Mutational analysis of a nanobody designed against a Microviridae peptidase

The target was a peptidase from unclassified Microviridae, or possibly one domain of it: MNKMRMNIQILHFLGLMCSNNFHFTVTSALRTPEQNIACNGAVNSQHLTGDAIDFAPYGSTSRASVIRLVEDYVDFDQFIIYPTFFHISFSDDVTRRPRHEIIKRK

The starting nanobody, numbered sequentially along its chain, was: QVQLQESGGGLVQAGGSLRLSCVASGRLYDSTVMVWFRQAPGKERKFVAAIYDDGTYDAESVKGRFTISRDNAKNTVHLQMNSLKPEDTAVYYCHSLDLLTSRQYWGKGTQVTVSS

Backbone model:
Amino acid sequence: MNKMRMNIQILHFLGLMCSNNFHFTVTSALRTPEQNIACNGAVNSQHLTGDAIDFAPYGSTSRASVIRLVEDYVDFDQFIIYPTFFHISFSDDVTRRPRHEIIKRK
Amino acid sequence: QVQLQESGGGLVQAGGSLRLSCVASGRLYDSTVMVWFRQAPGKERKFVAAIYDDGTYDAESVKGRFTISRDNAKNTVHLQMNSLKPEDTAVYYCHSLDLLTSRQYWGKGTQVTVSS
């Protein structure tokens, strides 16, 4: 059963980015199963349940400043550093401890 | 393209109520999340409430006091703010995020000042 909601922690994260005057584009949020397969997403992807976004900084906002903000201030479940964008996800259960998993992809 | 315009801010005494409106001047789709953020002087912009489809989301600090609603026929989102407190004093920003296109837009904000 697919959740038809967006995790509120995504909205808190967007607010944190905005308050630091970060410039960014959300490049993926909720995915259909077809979209998920087309981008080689995991079968249990958090994009399917509204618990993840992909985003990329632009302009004056460096990738390093995003990484520092996330590592220092964000209670993420998974943070994936891709060559040109990031994936960040949050736990769907506020009582379950997030994984705090950081993955670098080449 | 979408332009967002907030209204309804002002000065109100603690315990009072205000109703903010955000009118979109472009097409909003079913995939659009409408969000209210606020920023107090010297602080970070913080999430207040959001509406997506028929679901609403509230920050804990405003739960039970603020209600977000949407009138799709008028491309308008409202924030009904009841039982206002001085700590609710902030500039309130309307934000739209389209989950399918990833386009985002911000309003210019409306000031809410709650006096004790």
């Amino acid at each position: 059963m697919n959740k038809m909601r967006m995790n509120i922690q995504i909205l808190h994260f967007l607010g944190l980015m905005c308050s630091n005057n970060f410039h960014f584009t959300v490049t993926s949020a909720l995915r259909t199963p077809e979209q998920n397969i087309a981008c080689n997403g995991a079968v249990n992807s958090q994009h399917l349940t509204g618990d993840a976004i992909d985003f990329a900084p632009y302009g004056s906002t460096s990738r390093a400043s995003v990484i520092r903000l996330v590592e220092d201030y964000v209670d993420f479940d998974q943070f994936i550093i891709y060559p040109t964008f990031f994936h960040i996800s949050f736990s769907d259960d506020v009582t379950r401890r997030p994984r705090h998993e950081i993955i670098k992809r080449k | 393209q979408v332009q967002l315009q907030e209204s309804g801010g002002g000065l109100v005494q603690a315990g009072g109520s205000l109703r903010l409106s955000c009118v979109a001047s472009g097409r909003l789709y079913d995939s659009t999340v409408m969000v209210w953020f606020r920023q107090a002087p010297g602080k970070e912009r913080k999430f207040v409430a959001a509406i997506y489809d028929d679901g609403t989301y509230d920050a804990e600090s405003v739960k039970g006091r603020f209600t977000i609603s949407r009138d799709n026929a008028k491309n308008t989102v409202h924030l009904q703010m009841n039982s206002l407190k001085p700590e609710d004093t902030a500039v309130y920003y309307c934000h739209s995020l389209d989950l399918l296109t990833s386009r985002q837009y911000w309003g210019k904000g409306t000031q809410v000042t709650v006096s004790s």

All structures and outcomes described here were predicted by modelling, and none was tested in the laboratory.

Trial 1. Predicted affinity for the target after p.Leu99Phe was reduced. In the starting design, which served as the first template, Leu99 of CDR3 lay against the target loop residues Met6 and Ala29. Phenylalanine kept the hydrophobic character but added a rigid ring, and no reliable binding mode was found for the variant.

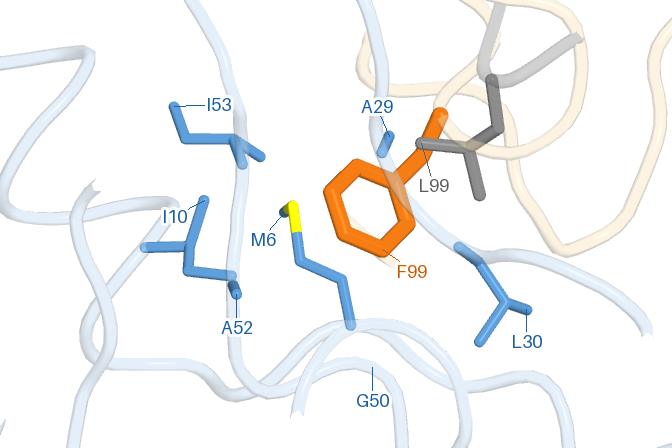
The binder mutation p.Leu99Phe near target Met6, Ala29 and Leu30, with the old side chain in gray, the new one in orange and target residues in blue. Throughout, dashed lines are the polar contacts of just the one model drawn; the text goes by what most predictions agree on, which may be fewer bonds.

Trial 2. When p.Ala50Thr, p.Tyr52Trp and p.Ser102Gly were introduced together, modelled binding held about steady, and the template was retained. The binder shifted, and in CDR2 marginal contacts became closer ones: Thr50 met target Leu11, and Trp52 met target Arg5, Met6 and Leu11. In CDR3, Gly102 gave up most of the serine's contact with target Val26 and Thr27. These gains and losses may have cancelled.

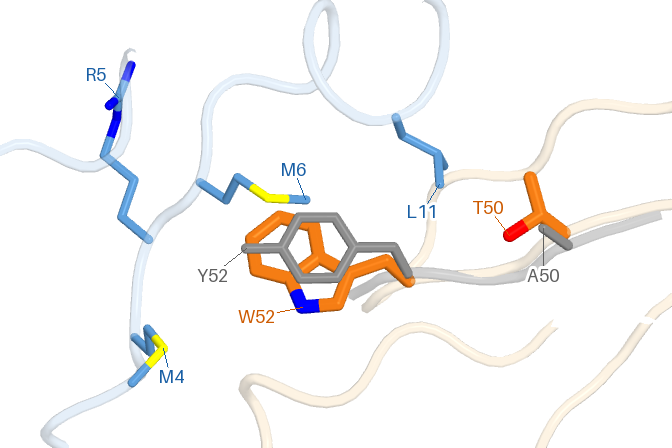
The mutations p.Tyr52Trp and p.Ala50Thr beside target Met4, Arg5, Met6 and Leu11, with the old binder superimposed on the new pose.

Trial 3. The computed binding call for p.Tyr52Asn, p.Tyr57Arg and p.Leu97Glu was a large loss. Binder Tyr52 had only grazed target Met4, but Tyr57 (CDR2) had rested on target Ile8, and Leu97 (CDR3) on target Val26. Placing charges against these apolar side chains was plausibly costly, although the variant had no dependable pose to show this.

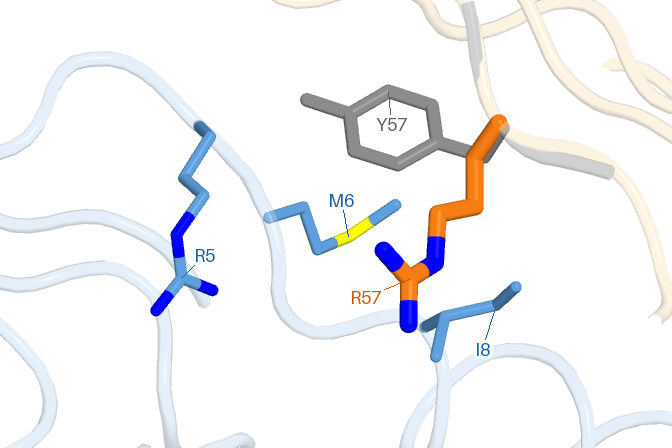
The mutation p.Tyr57Arg near target Arg5, Met6 and Ile8, with the variant superimposed on the template's pose.

Trial 4. After p.Leu97Phe, predicted affinity fell. The leucine had contacted Val26 on a target strand, and the phenylalanine variant could not be placed with confidence. The ring may have been difficult to accommodate in this template's binding orientation.

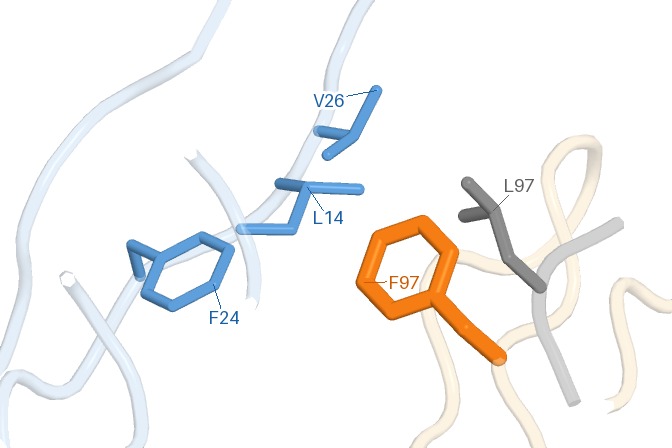
The mutation p.Leu97Phe with target Leu14, Phe24 and Val26.

Trial 5. Introducing p.Asp58Glu and p.Ser102Phe gave looser modelled binding. Asp58 of CDR2 had made no consistent contact, whereas binder Ser102 had lain against target Val26 and Thr27. Crowding of that strand by the ring was a possible cause, but the pose was uncertain and the two mutations were not separated.

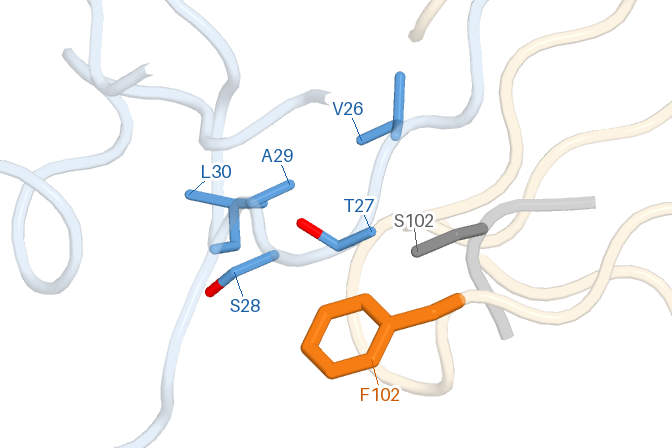
The mutation p.Ser102Phe alongside target Val26, Thr27, Ser28, Ala29 and Leu30.

Trial 6. For p.Leu99Lys, the computed call was a severe loss of binding. No credible pose remained. Because the leucine had sat against target Met6 and Ala29, lysine probably brought a charge into apolar surroundings, close to the target's positively charged Arg5.

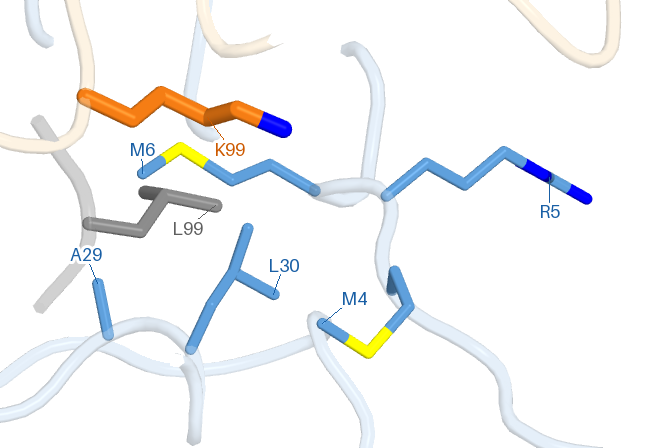
The mutation p.Leu99Lys among target Met4, Arg5, Met6, Ala29 and Leu30.

Trial 7. Predicted affinity after p.Tyr52Glu, p.Asp54Glu and p.Ser102Thr was improved, and this variant became the template. In a shifted pose, Glu52 replaced the tyrosine's faint contact with packing against target Met4 and Arg5, a salt bridge to Arg5 and a hydrogen bond to its backbone. Glu54 of CDR2 also reached Arg5, which the shorter aspartate had not steadily done. Thr102 kept the serine's contacts, extended them to target Ser28 and hydrogen-bonded to the Val26 backbone. Elsewhere, binder Asp30 gained a backbone hydrogen bond to Arg5, and binder Val35 and Phe37 met target Leu11, while binder Leu99 left target Ala29. Charge complementarity around Arg5 probably helped, but this trial could not apportion the credit.

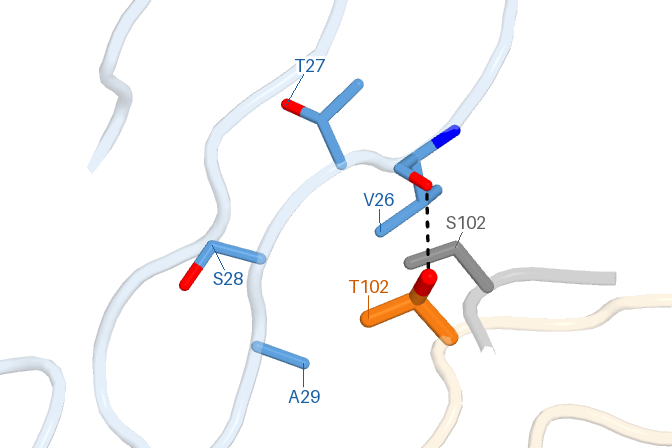
The mutation p.Ser102Thr against target Val26, Thr27, Ser28 and Ala29.

Trial 8. With p.Asp30Glu, p.Thr102Val and p.Gln104Leu introduced, modelled binding became much looser. In the template, Asp30 of CDR1 had engaged target Arg5, and Gln104 of CDR3 had touched target Phe24. Valine resembles threonine in shape but lacks the hydroxyl, so the hydrogen bond from binder position 102 to target Val26 may have been forfeited. Without a trustworthy pose, the cause stayed open.

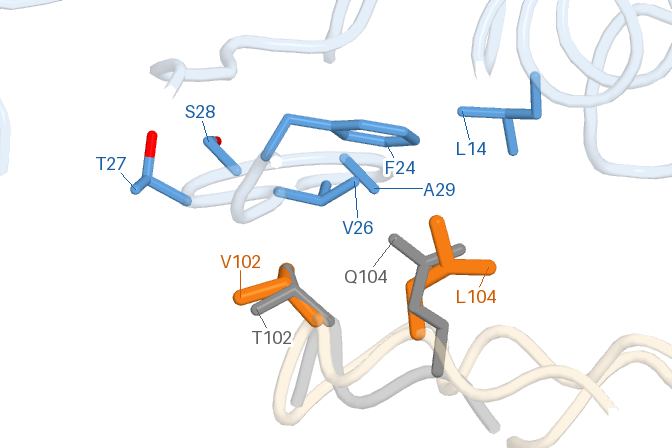
The mutations p.Thr102Val and p.Gln104Leu near target Leu14, Phe24, Val26, Thr27, Ser28 and Ala29.

Trial 9. The computed call for p.Ser31Asn, p.Val35Pro and p.Leu99Tyr was a large loss of binding. In CDR1, Ser31 had only brushed target Arg5, while Val35 had contacted target Leu11. Binder Leu99 had lain against target Arg5, Met6 and Leu30, with a main-chain hydrogen bond to Leu30. Proline may have distorted the binder's backbone, or tyrosine may have fitted poorly; the variant could not be positioned reliably.

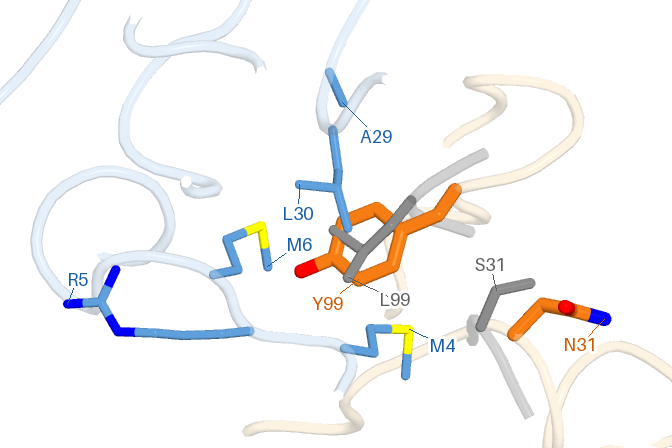
The mutations p.Leu99Tyr and p.Ser31Asn with target Met4, Arg5, Met6, Ala29 and Leu30.

Trial 10. Following p.Gly55Pro and p.Leu97Gln, predicted affinity dropped sharply. Gly55 of CDR2 had scarcely reached target Met4, and binder Leu97 had rested on target Met6. Proline would restrict a flexible loop position, and glutamine would put a polar amide against methionine. Either could have explained the absence of a well-defined pose.

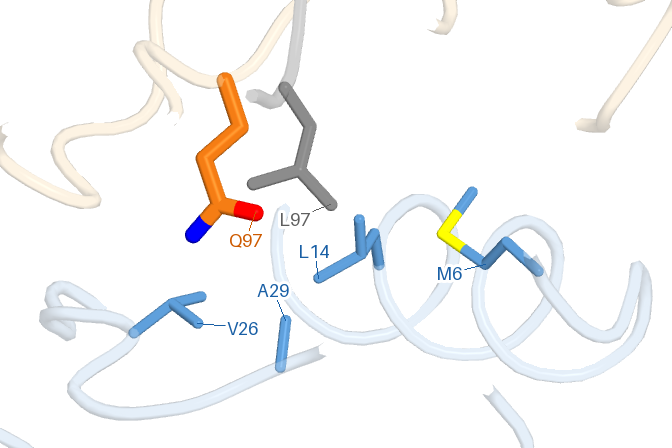
The mutation p.Leu97Gln near target Met6, Leu14, Val26 and Ala29, with the variant overlaid on the template's pose.

Trial 11. On introducing p.Tyr57Phe, p.Leu99Gln and p.Gln104Thr, the model gave looser binding. Binder Phe57 kept target Ile8 but lost Met4. Binder Gln99 retained its contact with target Met6 and the main-chain bond to Leu30, but no longer packed against Arg5 or Leu30. Binder Thr104 fell away from target Phe24, and framework Arg45 from target Cys18. The decline was consistent with thinner packing at several sites.

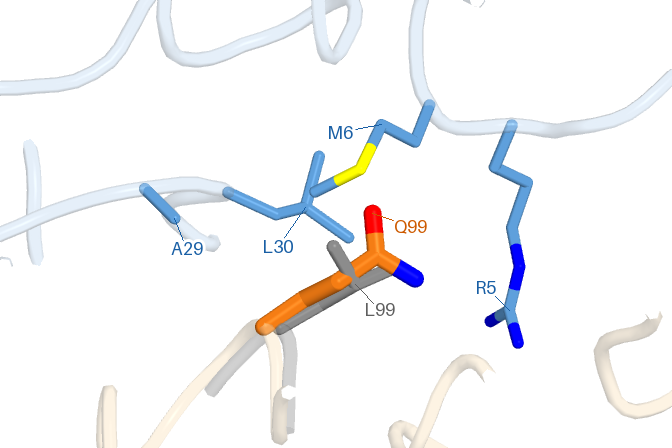
The mutation p.Leu99Gln beside target Arg5, Met6, Ala29 and Leu30.

Trial 12. The computed binding call for p.Leu99Phe on the current template was a large loss. The leucine's contacts with target Arg5, Met6 and Leu30 gave way to an uncertain pose. As in trial 1, the ring appeared unsuited to this position with the neighbouring binder residues as they then stood.

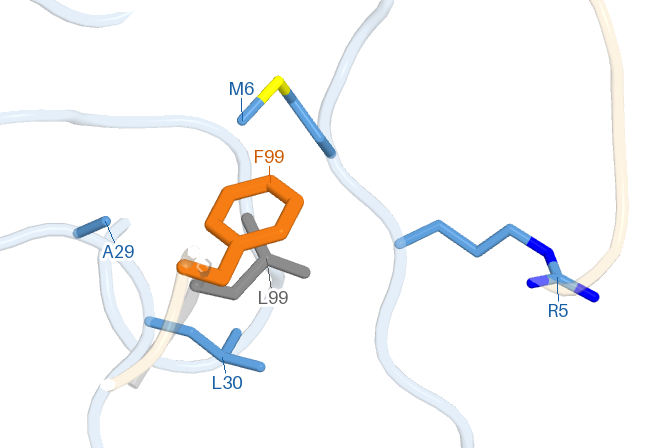
The mutation p.Leu99Phe with target Arg5, Met6, Ala29 and Leu30.

Trial 13. Predicted affinity after p.Val35Gly, p.Ala50Lys and p.Leu100Val was greatly reduced. Binder Val35 and, more faintly, Ala50 had touched target Leu11, while Leu100 of CDR3 had only skimmed target Leu30 and Gln35. Glycine removed an apolar side chain facing the target helix and lysine added a long, charged one. Both were plausible liabilities, though no convincing pose emerged.

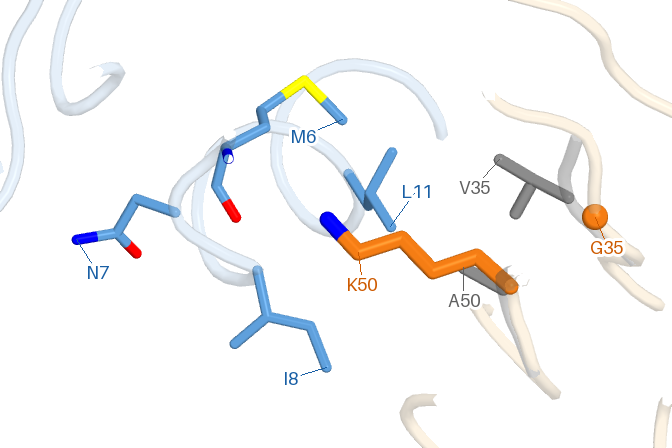
The mutations p.Ala50Lys and p.Val35Gly near target Met6, Asn7, Ile8 and Leu11, with the variant overlaid on the template's pose.

Trial 14. When p.Leu97Phe was introduced into the current template, modelled binding tightened, and the mutation was carried forward. Leucine had contacted only target Met6, whereas the ring spanned Met6, Leu14, Val26 and Ala29, a hydrophobic patch formed by loops, helix and strand. Binder Thr102 also reached Ala29. Since the same mutation had been unfavourable in trial 4, the shift of pose in trial 7 had probably made room for it.

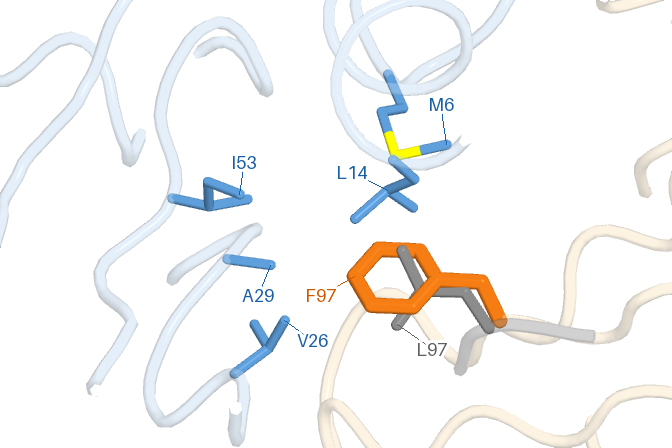
The mutation p.Leu97Phe among target Met6, Leu14, Val26, Ala29 and Ile53.

Trial 15. For p.Asp53Ser with p.Leu99Phe, the computed call was a gain in binding, and the variant became the template. Ser53 of CDR2 hydrogen-bonded to target Arg5, which the aspartate had hardly touched. Binder Phe99 reproduced the leucine's contacts, including the main-chain bond to target Leu30. Binder Asp30 gained a salt bridge to Arg5 and binder Val33 met target Leu11, while Thr102 lost target Ala29. The contacts did not explain why Phe99 was now tolerated; binder Phe97 or Ser53 may have permitted it, and neither new mutation could be credited alone.

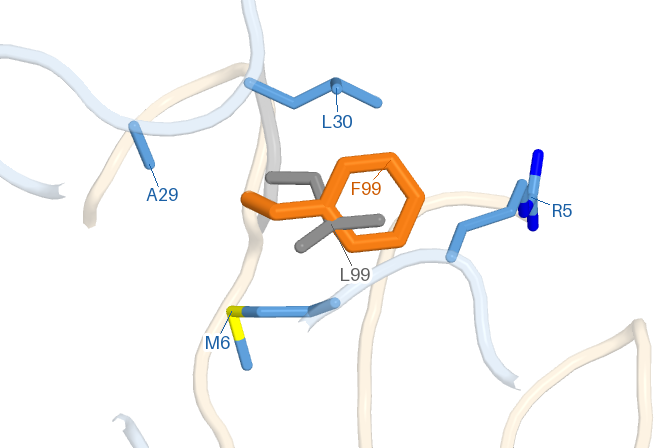
The mutation p.Leu99Phe against target Arg5, Met6, Ala29 and Leu30.

Trial 16. After p.Tyr57Ala, predicted affinity was essentially unchanged, and the template was kept. The tyrosine had rested on target Ile8, whereas alanine only grazed Met4 and Ile8, and binder Phe99 lost its main-chain bond to target Leu30. The ring at position 57 therefore seemed to contribute little in this template.

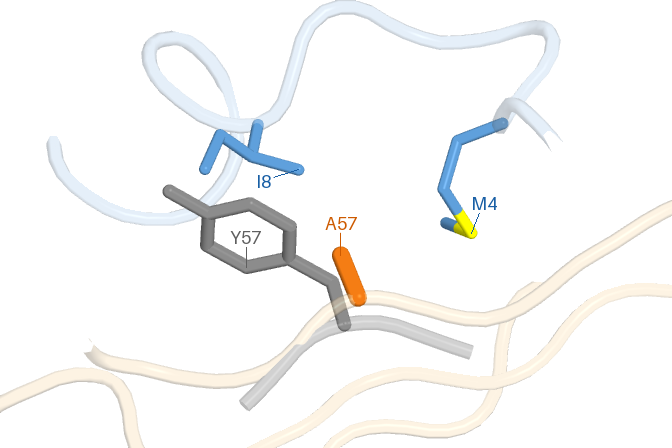
The mutation p.Tyr57Ala near target Met4 and Ile8.

Trial 17. Introducing p.Glu52Asn gave far looser modelled binding. The glutamate's salt bridge and hydrogen bond to target Arg5 disappeared, along with its packing against Met4. The binder adopted a different pose, in which the shorter, neutral asparagine only brushed target Met6, Ile8 and Leu11. This single mutation suggested that Glu52 anchored the template's orientation.

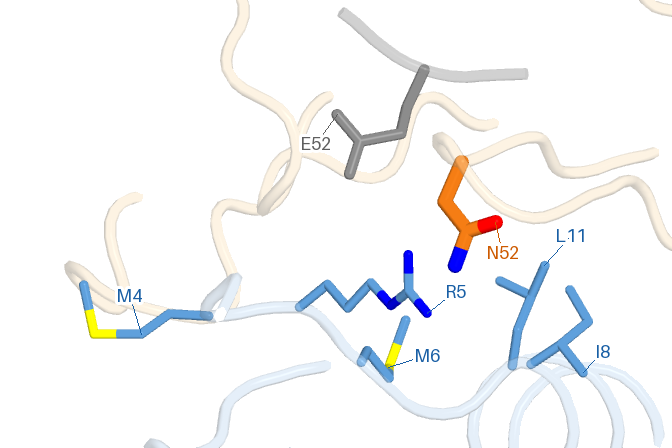
The mutation p.Glu52Asn with target Met4, Arg5, Met6, Ile8 and Leu11.

The best design overall was that of trial 15, which carried p.Tyr52Glu, p.Asp53Ser, p.Asp54Glu, p.Leu97Phe, p.Leu99Phe and p.Ser102Thr. Its interface was modelled with confidence, and it was predicted to bind far better than the starting nanobody.

Its sequence was: QVQLQESGGGLVQAGGSLRLSCVASGRLYDSTVMVWFRQAPGKERKFVAAIESEGTYDAESVKGRFTISRDNAKNTVHLQMNSLKPEDTAVYYCHSFDFLTTRQYWGKGTQVTVSS

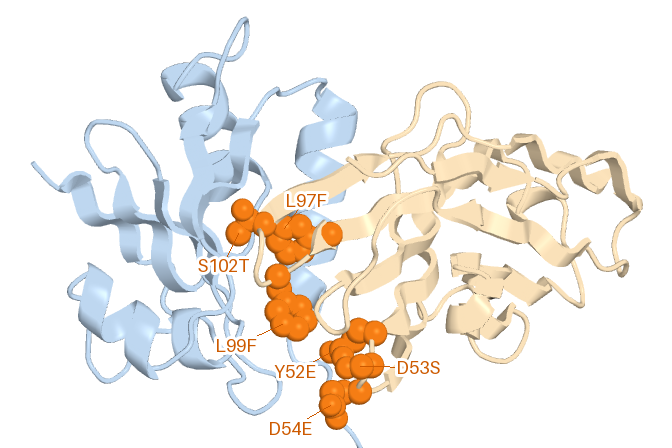
The final complex, with the target in pale blue, the binder in pale orange and side chains differing from the start as orange spheres.

The predictions favoured a binder that surrounded target Arg5 with acidic and hydrogen-bonding groups, above all Glu52, accompanied by Asp30, Ser53 and Glu54. They also favoured hydrophobic CDR3 residues: Phe97 across target Met6, Leu14, Val26 and Ala29, and leucine or, in the final context, phenylalanine at position 99 beside target Met6 and Leu30. A small hydroxyl-bearing residue, Thr102, suited the target's Val26 strand. Binder Val33, Val35, Phe37, Phe47 and Trp106 covered the target helix from Ile8 to Cys18 with apolar side chains, while the ring of Tyr57 appeared dispensable.

The predictions disfavoured asparagine in place of binder Glu52 and lysine at position 99. Variants with other polar or charged residues at 97 or 99, with proline or glycine at 35, or with phenylalanine or valine at 102 also fared poorly, although always alongside other mutations. Added aromatic bulk at 97 and 99 was favoured only after the acidic contacts with target Arg5 and the Thr102 hydrogen bond were in place, and at 99 only together with Phe97 and Ser53.